# Changing a two-helix minibinder against a Knr4/Smi1-like protein

The starting design is a 67-residue minibinder that lays two helices against its target, a Knr4/Smi1-like domain-containing protein from Bacilli.

Target sequence: MEERVYYFKSLERPISNLELSEIEKKINVILPEDYKEFLLKVNVGIPKEQYLSFFIDDLNEEVILGTMLGISENKNFSLTDWNSEYQIELPYDSFVFGTEYGGGLFVMIVSGEDRGIYFWDHTFIFDQSSVDSNVYFLADNFTNFIENLYISEP

Starting binder sequence: SESEEQEEMLEKLRRRVDSALRTAERYLDAADESDDEDVREDLEAAFEAAYRYFEKAVERFLKRFFR

The two are predicted to dock like this:
């Protein structure tokens, strides 16, 4: 994870552990420790002057990371605002943590048999997506997700 | 039918164009509202990157539309 944190520019001030605890209460999940470490270091993050991409095996396509959500007064960058909008559609013990350029969302399931990092094609952009199958597994945990991002060119 | 498949593909490409534009707009709006010069500069760069992605999405839509 350390090697990939420098891929991000922070758009907001650093946050405190107290603010992290407030997020957990507002979105009603217990955040994994590796993700909390990222939030403390980055908060709201965007890729440095390049695209950060993730290749999704099940789609045979790459997606481009937009914004890593955090604590912000800007609703477009806010964990709590995005999760307030999408909570009803998400599985229990999950939350949205990032946006994708094409309109998809990055979701983390924090507990249970399905724990992991996922891409949610909630607007059905990809041909493979259907009402019964529009969520794609990416990684076992946040660290693994971050380590599998790669720099791509426009 | 081939016509229905074409229309469905174009609609999916149109959604991608719309989402890409919205992404770029979010960065530009944030840049306009920022009081921090360094953050504003970073957001303007993010806008430019997202806008190039949007332009490519538009190109893909147009190529499919005119096939």
């Amino acid at each position: 994870m350390e090697e990939r944190v420098y891929y991000f520019k922070s758009l907001e001030r650093p946050i405190s552990n107290l603010e992290l605890s407030e997020i957990e209460k507002k979105i009603n999940v217990i955040l994994p420790e590796d993700y909390k470490e990222f939030l403390l270091k980055v908060n709201v993050g965007i890729p440095k002057e390049q695209y950060l991409s993730f290749f999704i095996d099940d789609l045979n396509e790459e997606v481009i990371l937009g914004t890593m959500l955090g604590i912000s007064e800007n609703k477009n960058f806010s964990l709590t605002d995005w999760n307030s909008e999408y909570q009803i559609e998400l599985p229990y013990d999950s939350f949205v943590f990032g946006t994708e350029y094409g309109g998809g969302l990055f979701v983390m399931i924090v507990s249970g048999e399905d724990r992991g990092i996922y891409f949610w094609d909630h607007t059905f952009i990809f041909d493979q997506s259907s009402v019964d199958s529009n969520v794609y597994f990416l990684a076992d945990n946040f660290t693994n997700f971050i380590e599998n991002l790669y720099i791509s060119e426009p | 039918s081939e016509s229905e498949e074409q229309e469905e593909m174009l609609e999916k490409l149109r959604r991608r164009v719309d989402s890409a534009l919205r992404t770029a707009e979010r960065y530009l709006d944030a840049a306009d509202e920022s009081d921090d010069e360094d953050v504003r500069e970073d957001l303007e760069a993010a806008f430019e990157a997202a806008y190039r992605y949007f332009e490519k999405a538009v190109e893909r839509f147009l190529k499919r539309f005119f096939r």

Every structure and every shift in binding described here is computed, not measured.

The binder's first helix runs from the target's loop around T123 and D127, past target Y101, to target F77. The second returns alongside it, meeting the target's K9, L11, Y51, Y101 and P154. Each variant is made from the running best, initially this design, and compared with it.

## K12→I + D42→Y

Binder K12 forms a salt bridge with target D127, and binder D42 forms one with target K9. Modelled in complex with the target, this variant is seemingly a much weaker binder.

The pose shifts. I12 meets target V131, while Y42 lies against the target's I46, P47, Y51 and Y101. Binder T23 loses target Y101, and binder Y27 loses target I46. The bulky tyrosine may be displacing neighbours, but either change could be responsible.

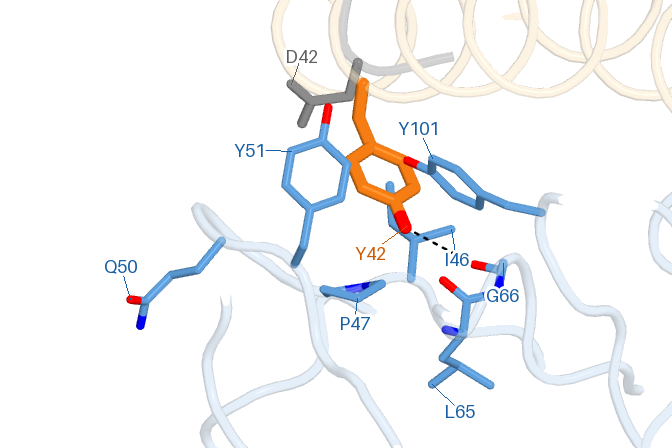
D42→Y near target I46, P47, Y51 and Y101, with the old binder laid onto the new pose, the old side chain gray, the new one orange and target residues blue. Only one of the repeated predictions is pictured each time, with dashes for its possible hydrogen bonds; the text counts only contacts that most of the models share.

## A49→S

Binder A49, in the second helix, rests against target Y51 and shares a backbone hydrogen bond with it. According to the prediction, A49→S makes the binder better at holding the target, and it becomes the running best.

Serine keeps the hydrogen bond but loses the packing contact. A small polar group may suit this spot near the target's tyrosines, though the contacts do not explain the gain.

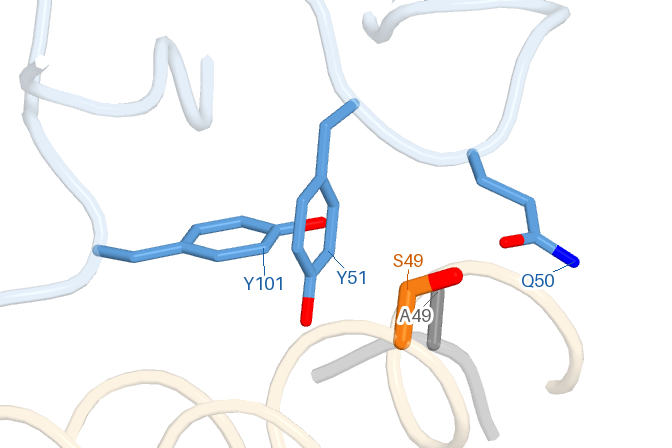
A49→S beside target Q50, Y51 and Y101.

## Y27→S

Binder Y27 fits against the target's I46 and F77 and hydrogen-bonds to target G66 and T67. The variant's predicted binding falls far short of the running best.

No reliable pose emerges. Serine retains a hydroxyl but has neither the ring nor the reach of tyrosine, so it probably loses both the packing and the hydrogen bonds.

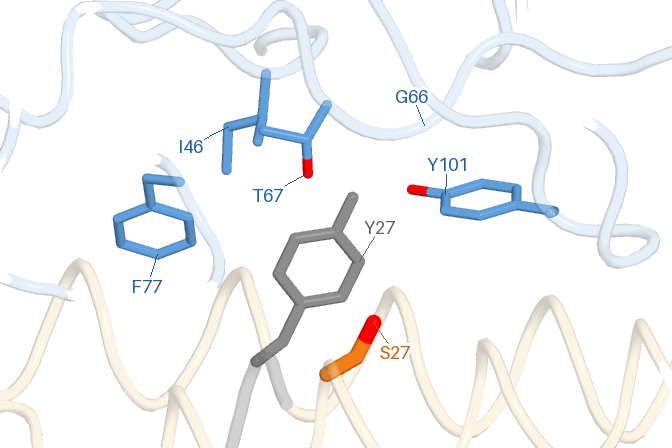
Y27→S with target I46, G66, T67 and F77.

## A30→F

Binder A30, one turn further along, touches target F77. Set against the running best, A30→F is computed to be far inferior in binding.

Its placement on the target is uncertain. The likely problem is space: where a methyl group already reaches the target, a phenyl ring may hold the helix away.

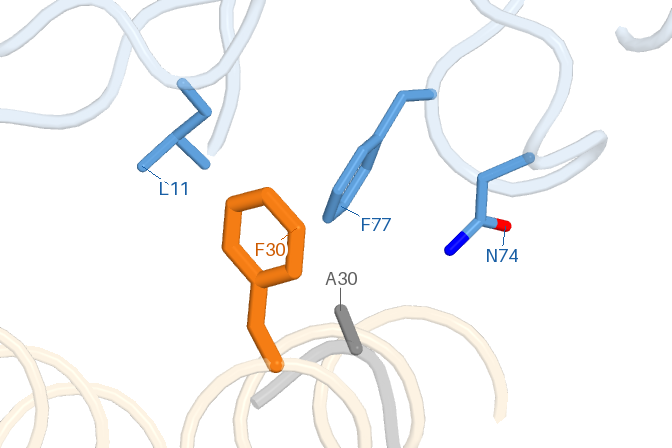
A30→F near target L11, N74 and F77.

## R16→Q

In the running best, binder R16 forms a salt bridge with target E100 and lies against target G102. The modelled R16→Q variant appears to be a much weaker binder.

Glutamine contacts target I125 instead. It is shorter and uncharged, which suggests that this acidic part of the target needs a long, positive partner.

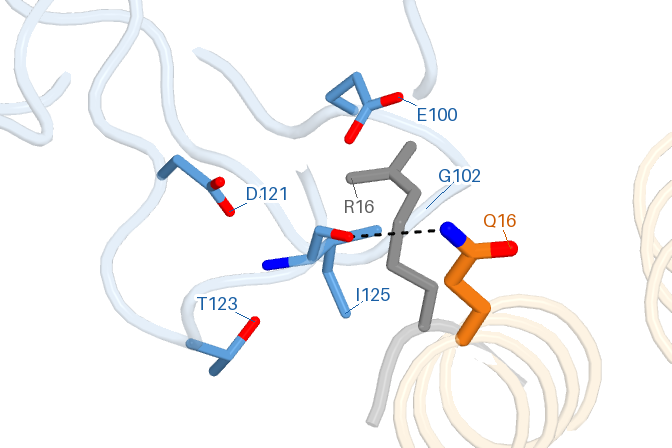
R16→Q with target E100, G102 and I125.

## L43→Y

Binder L43 sits against the target's hydrophobic L11 and F77. The prediction is that L43→Y makes the binder worse at holding the target.

Tyrosine keeps both neighbours and adds a hydrogen bond to target E12. Elsewhere, however, binder R16 loses its salt bridge to target E100, and binder T23 its hydrogen bond to target Y101. The larger ring may unseat the binder enough to cost more than it gains.

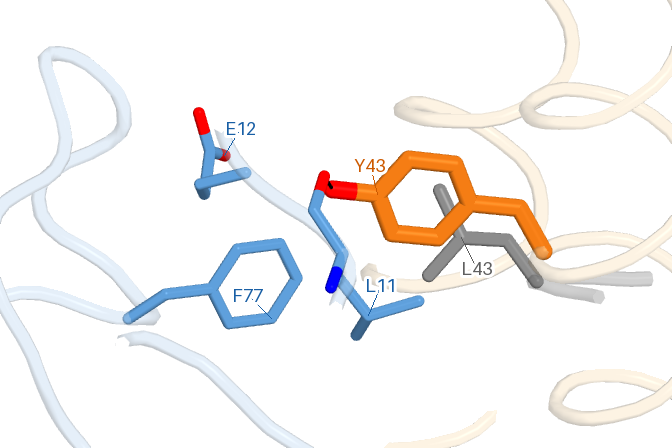
L43→Y with target L11, E12 and F77.

## T23→F + Y53→L

Binder T23 touches target Y101 and hydrogen-bonds to its backbone. Binder Y53 covers the target's I64, Y101 and G102, with a backbone hydrogen bond to target Y51. In predicted binding, the variant underperforms the running best by a wide margin.

The pose moves, with F23 against the target's W82, T99, G103 and L105, and L53 still on target I64 and Y101. Binder Y27 loses its hydrogen bond to target G66. Crowding by phenylalanine is plausible, but the two changes cannot be separated.

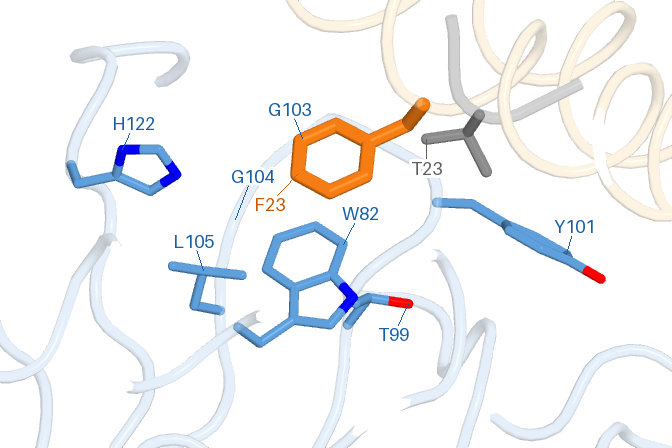
T23→F among target W82, T99, Y101, G103 and L105.

## R16→Y

This variant again replaces the arginine that meets target E100 and G102. Compared with the running best, its modelled binding is far inferior.

Like glutamine, tyrosine ends up against target I125. A salt bridge from binder K12 to target D127 appears, while binder T23 loses its hydrogen bond to target Y101. Both neutral replacements fare badly despite their different shapes, pointing to arginine's charge as the missing ingredient.

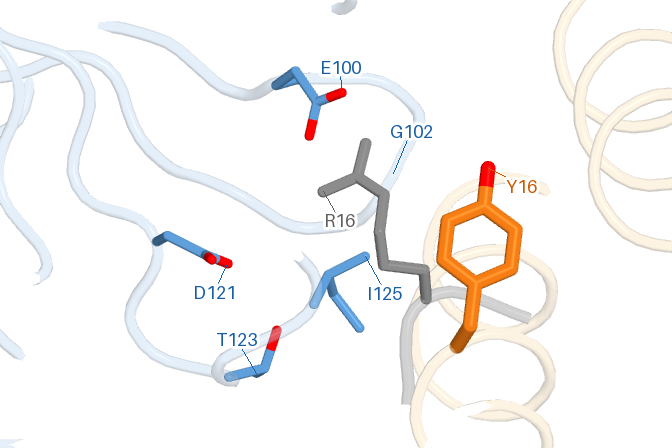
R16→Y with target E100, G102 and I125.

## A50→I

Binder A50 lies directly against target Y101. In the modelled complex, A50→I seems a far weaker binder.

No dependable binding arrangement is found. As at position 30, alanine probably permits a close approach that a larger side chain prevents, even a hydrophobic one.

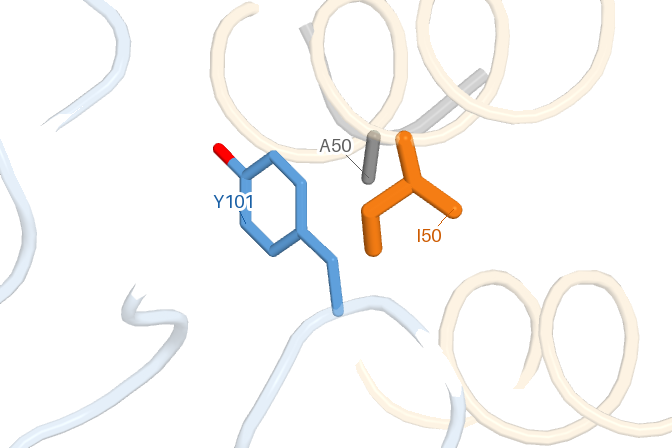
A50→I beside target Y101.

## R26→K

Binder R26 hydrogen-bonds to target N76 and rests against it and target W82. By the prediction, R26→K leaves the binder about as good at holding the target, and it is not carried forward.

Lysine only leans on target N76. The hydrogen bond and the tryptophan contact therefore seem to contribute little.

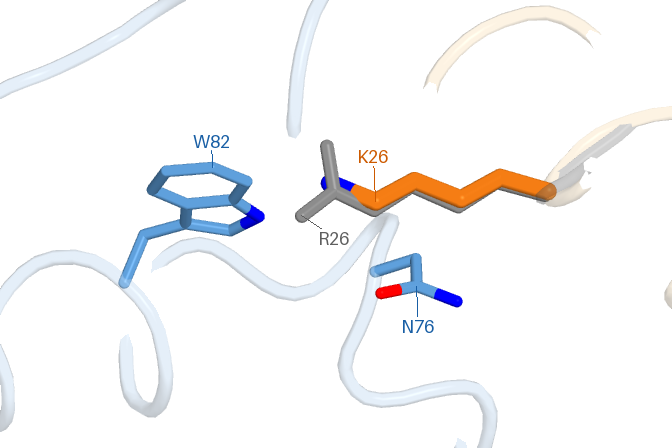
R26→K with target N76 and W82.

## K12→R + R26→M

In the running best, binder K12 only grazes target F124, while binder R26 meets target N76 and W82. The variant's predicted binding outperforms the running best, and both changes are carried forward alongside A49→S.

R12 lies against target L59 and forms salt bridges with target E61 and D121. M26 touches target N76 and F77. Binder R16 also gains a salt bridge to target E61, and binder V39 reaches target L11. Arginine's broad charged tip plausibly suits the acidic patch, and methionine the aromatic surface, but neither change can take the credit alone.

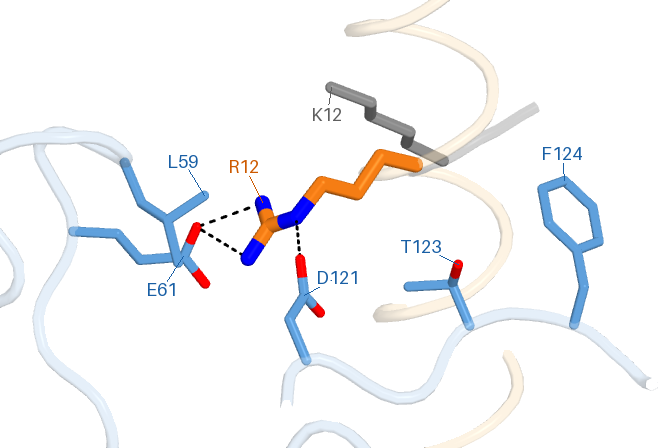
K12→R among target L59, E61, D121 and F124.

## D42→M

Binder D42 lies against target K9, forming a salt bridge. Set against the running best, D42→M is predicted to bind much the same, and it is not kept.

Methionine touches target K9 and L11, while binder V39 loses its contact with that leucine. The salt bridge appears dispensable, at least when a flexible hydrophobic chain replaces it.

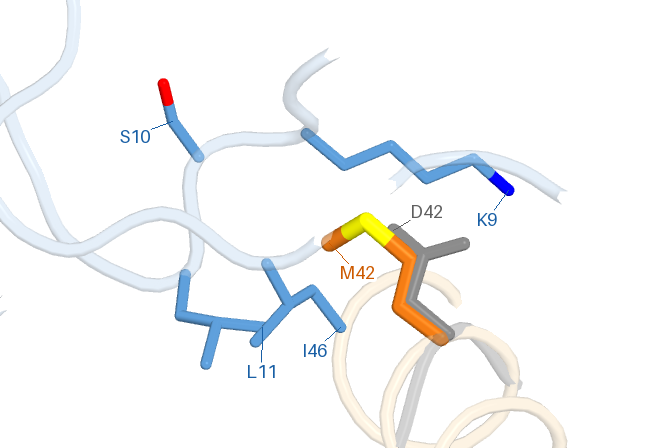
D42→M with target K9 and L11.

## K56→L

Binder K56 rests against P154, the last residue of the target sequence. Modelled with the target, K56→L is seemingly little different as a binder, so lysine stays.

Leucine keeps the proline contact, suggesting that a carbon chain is enough here. The loss of a hydrogen bond that binder S49 makes to target Y101 in the running best has no evident cost.

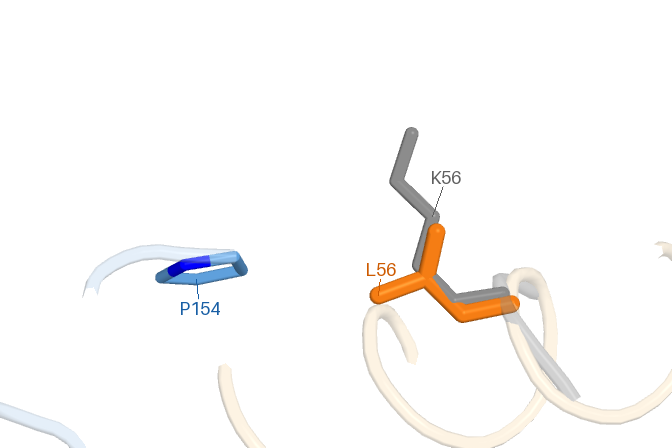
K56→L beside target P154.

## M26→R + Y53→E

Binder M26 touches target N76 and F77, and binder Y53 spans the target's Y51, I64, Y101 and G102. According to the prediction, these changes make the binder far worse at holding the target.

R26 returns to target N76 and W82. E53 loses target I64 and sits close to the like charge of target E100, while binder R12 and R16 lose their salt bridges to target E61. Repulsion is a likely cause, though undoing the methionine may contribute.

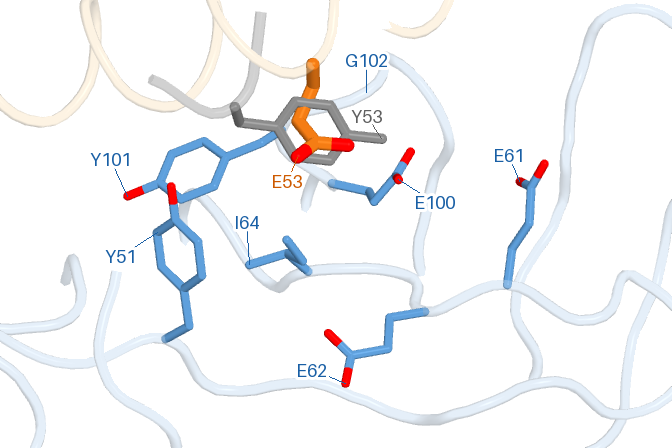
Y53→E near target E61, I64, E100, Y101 and G102.

## R15→E

Binder R15 touches target T123 and hydrogen-bonds to its backbone. The variant's computed binding roughly parallels the running best, which stays in place.

Glutamate only brushes the threonine. Tolerance of a charge reversal suggests that position 15 is peripheral, unlike its neighbour at 16.

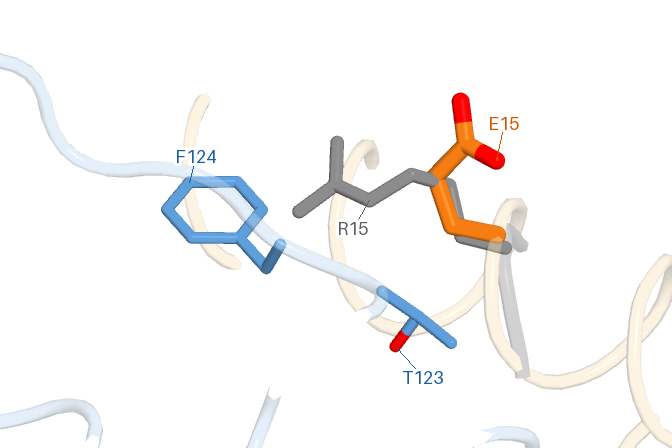
R15→E with target T123 and F124.

## R52→V + Y53→H

Binder R52 leans on target P154, and binder Y53 meets the target's Y51, I64, Y101 and G102. Against the running best, this variant's predicted binding is essentially indistinguishable, and neither change is kept.

V52 still touches the proline. H53 retains target I64 and Y101 but not target Y51 or G102, while binder Y27 gains contact with target Y101. A smaller, mostly neutral ring seems adequate at 53, at least in this pairing.

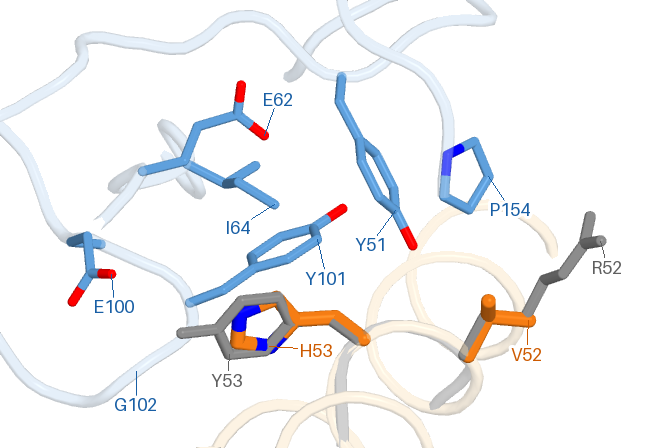
R52→V + Y53→H with target Y51, I64, Y101 and P154.

## R52→E + K56→L

Binder R52 and K56 both contact target P154. In the modelled complex, the variant seems about equal as a binder, and the running best stands.

E52 and L56 both keep the proline contact. This edge of the interface apparently does not depend on positive charge.

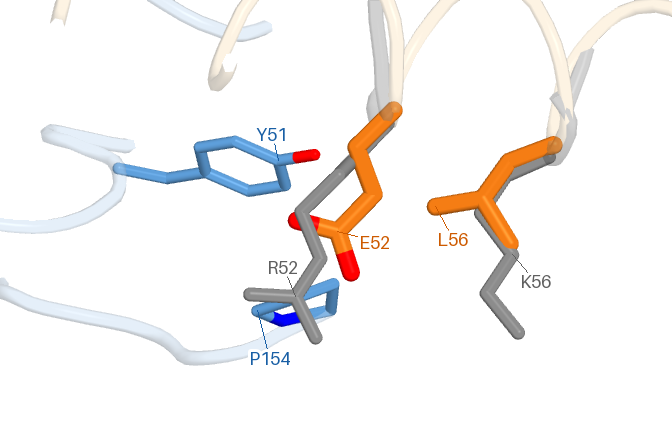
R52→E + K56→L near target Y51 and P154.

## R12→E + A20→L

Binder R12 touches target L59 and pairs with the acidic target residues E61 and D121. Binder A20 makes only marginal contact with target Y101. The prediction has these changes making the binder much worse at holding the target.

E12 lies against target F124, and L20 finds no consistent partner. Binder R16 also loses its salt bridges to target E61 and E100. A negative charge probably disrupts this acidic site, although an effect of leucine cannot be excluded.

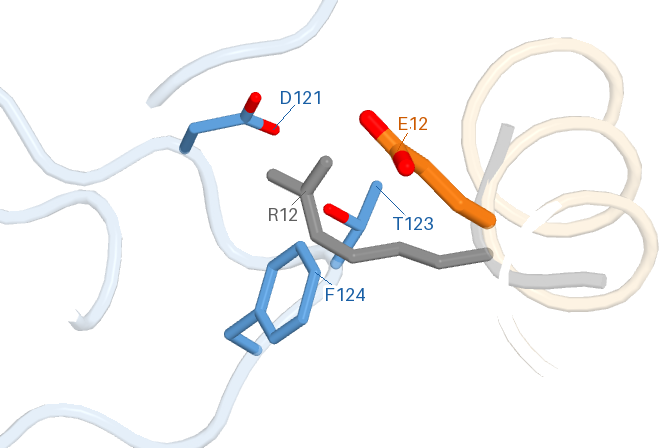
R12→E near target D121, T123 and F124, with the old binder laid onto the new pose.

## The overall best design

The best design carries K12→R + R26→M + A49→S. It is predicted to bind far better than the starting design, and its interface is modelled with confidence.

Final binder sequence: SESEEQEEMLERLRRRVDSALRTAEMYLDAADESDDEDVREDLEAAFESAYRYFEKAVERFLKRFFR

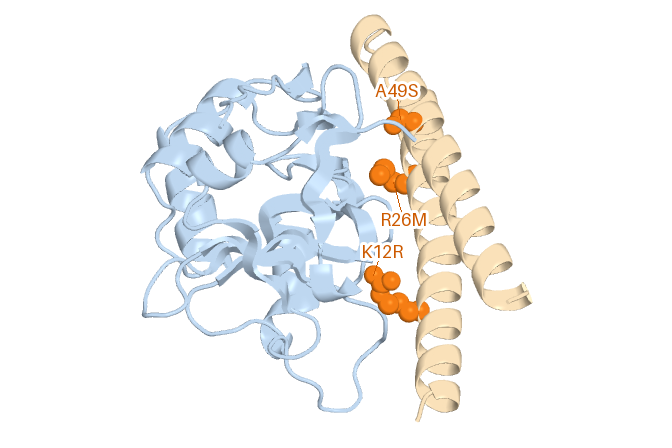
The whole final complex, with the target pale blue, the binder pale orange and the side chains that differ from the start as orange spheres.

## What this target wants from a binder

The predictions favor positive charge facing the target's acidic E61, E100 and D121. Arginine at binder position 16 has the clearest support. Arginine at 12 also looks useful, though it is tested only together with methionine at 26. Acidic residues at 12 or 53 look best avoided, with the caveat that each comes with another change.

Around target F77, the predictions favor tyrosine at binder position 27, for its ring and hydrogen bonds, and leucine over tyrosine at 43. Around target Y101, they favor serine at 49 and support keeping threonine at 23 and a ring at 53. Binder positions 30 and 50 appear to need small side chains such as alanine, so added bulk should be avoided there.

Binder positions 15, 52 and 56 are more forgiving, and 42 accepts methionine, but none of these substitutions brings a predicted gain. Throughout, the predictions favor preserving the close fit of both helices over adding a large side chain for the sake of new contacts.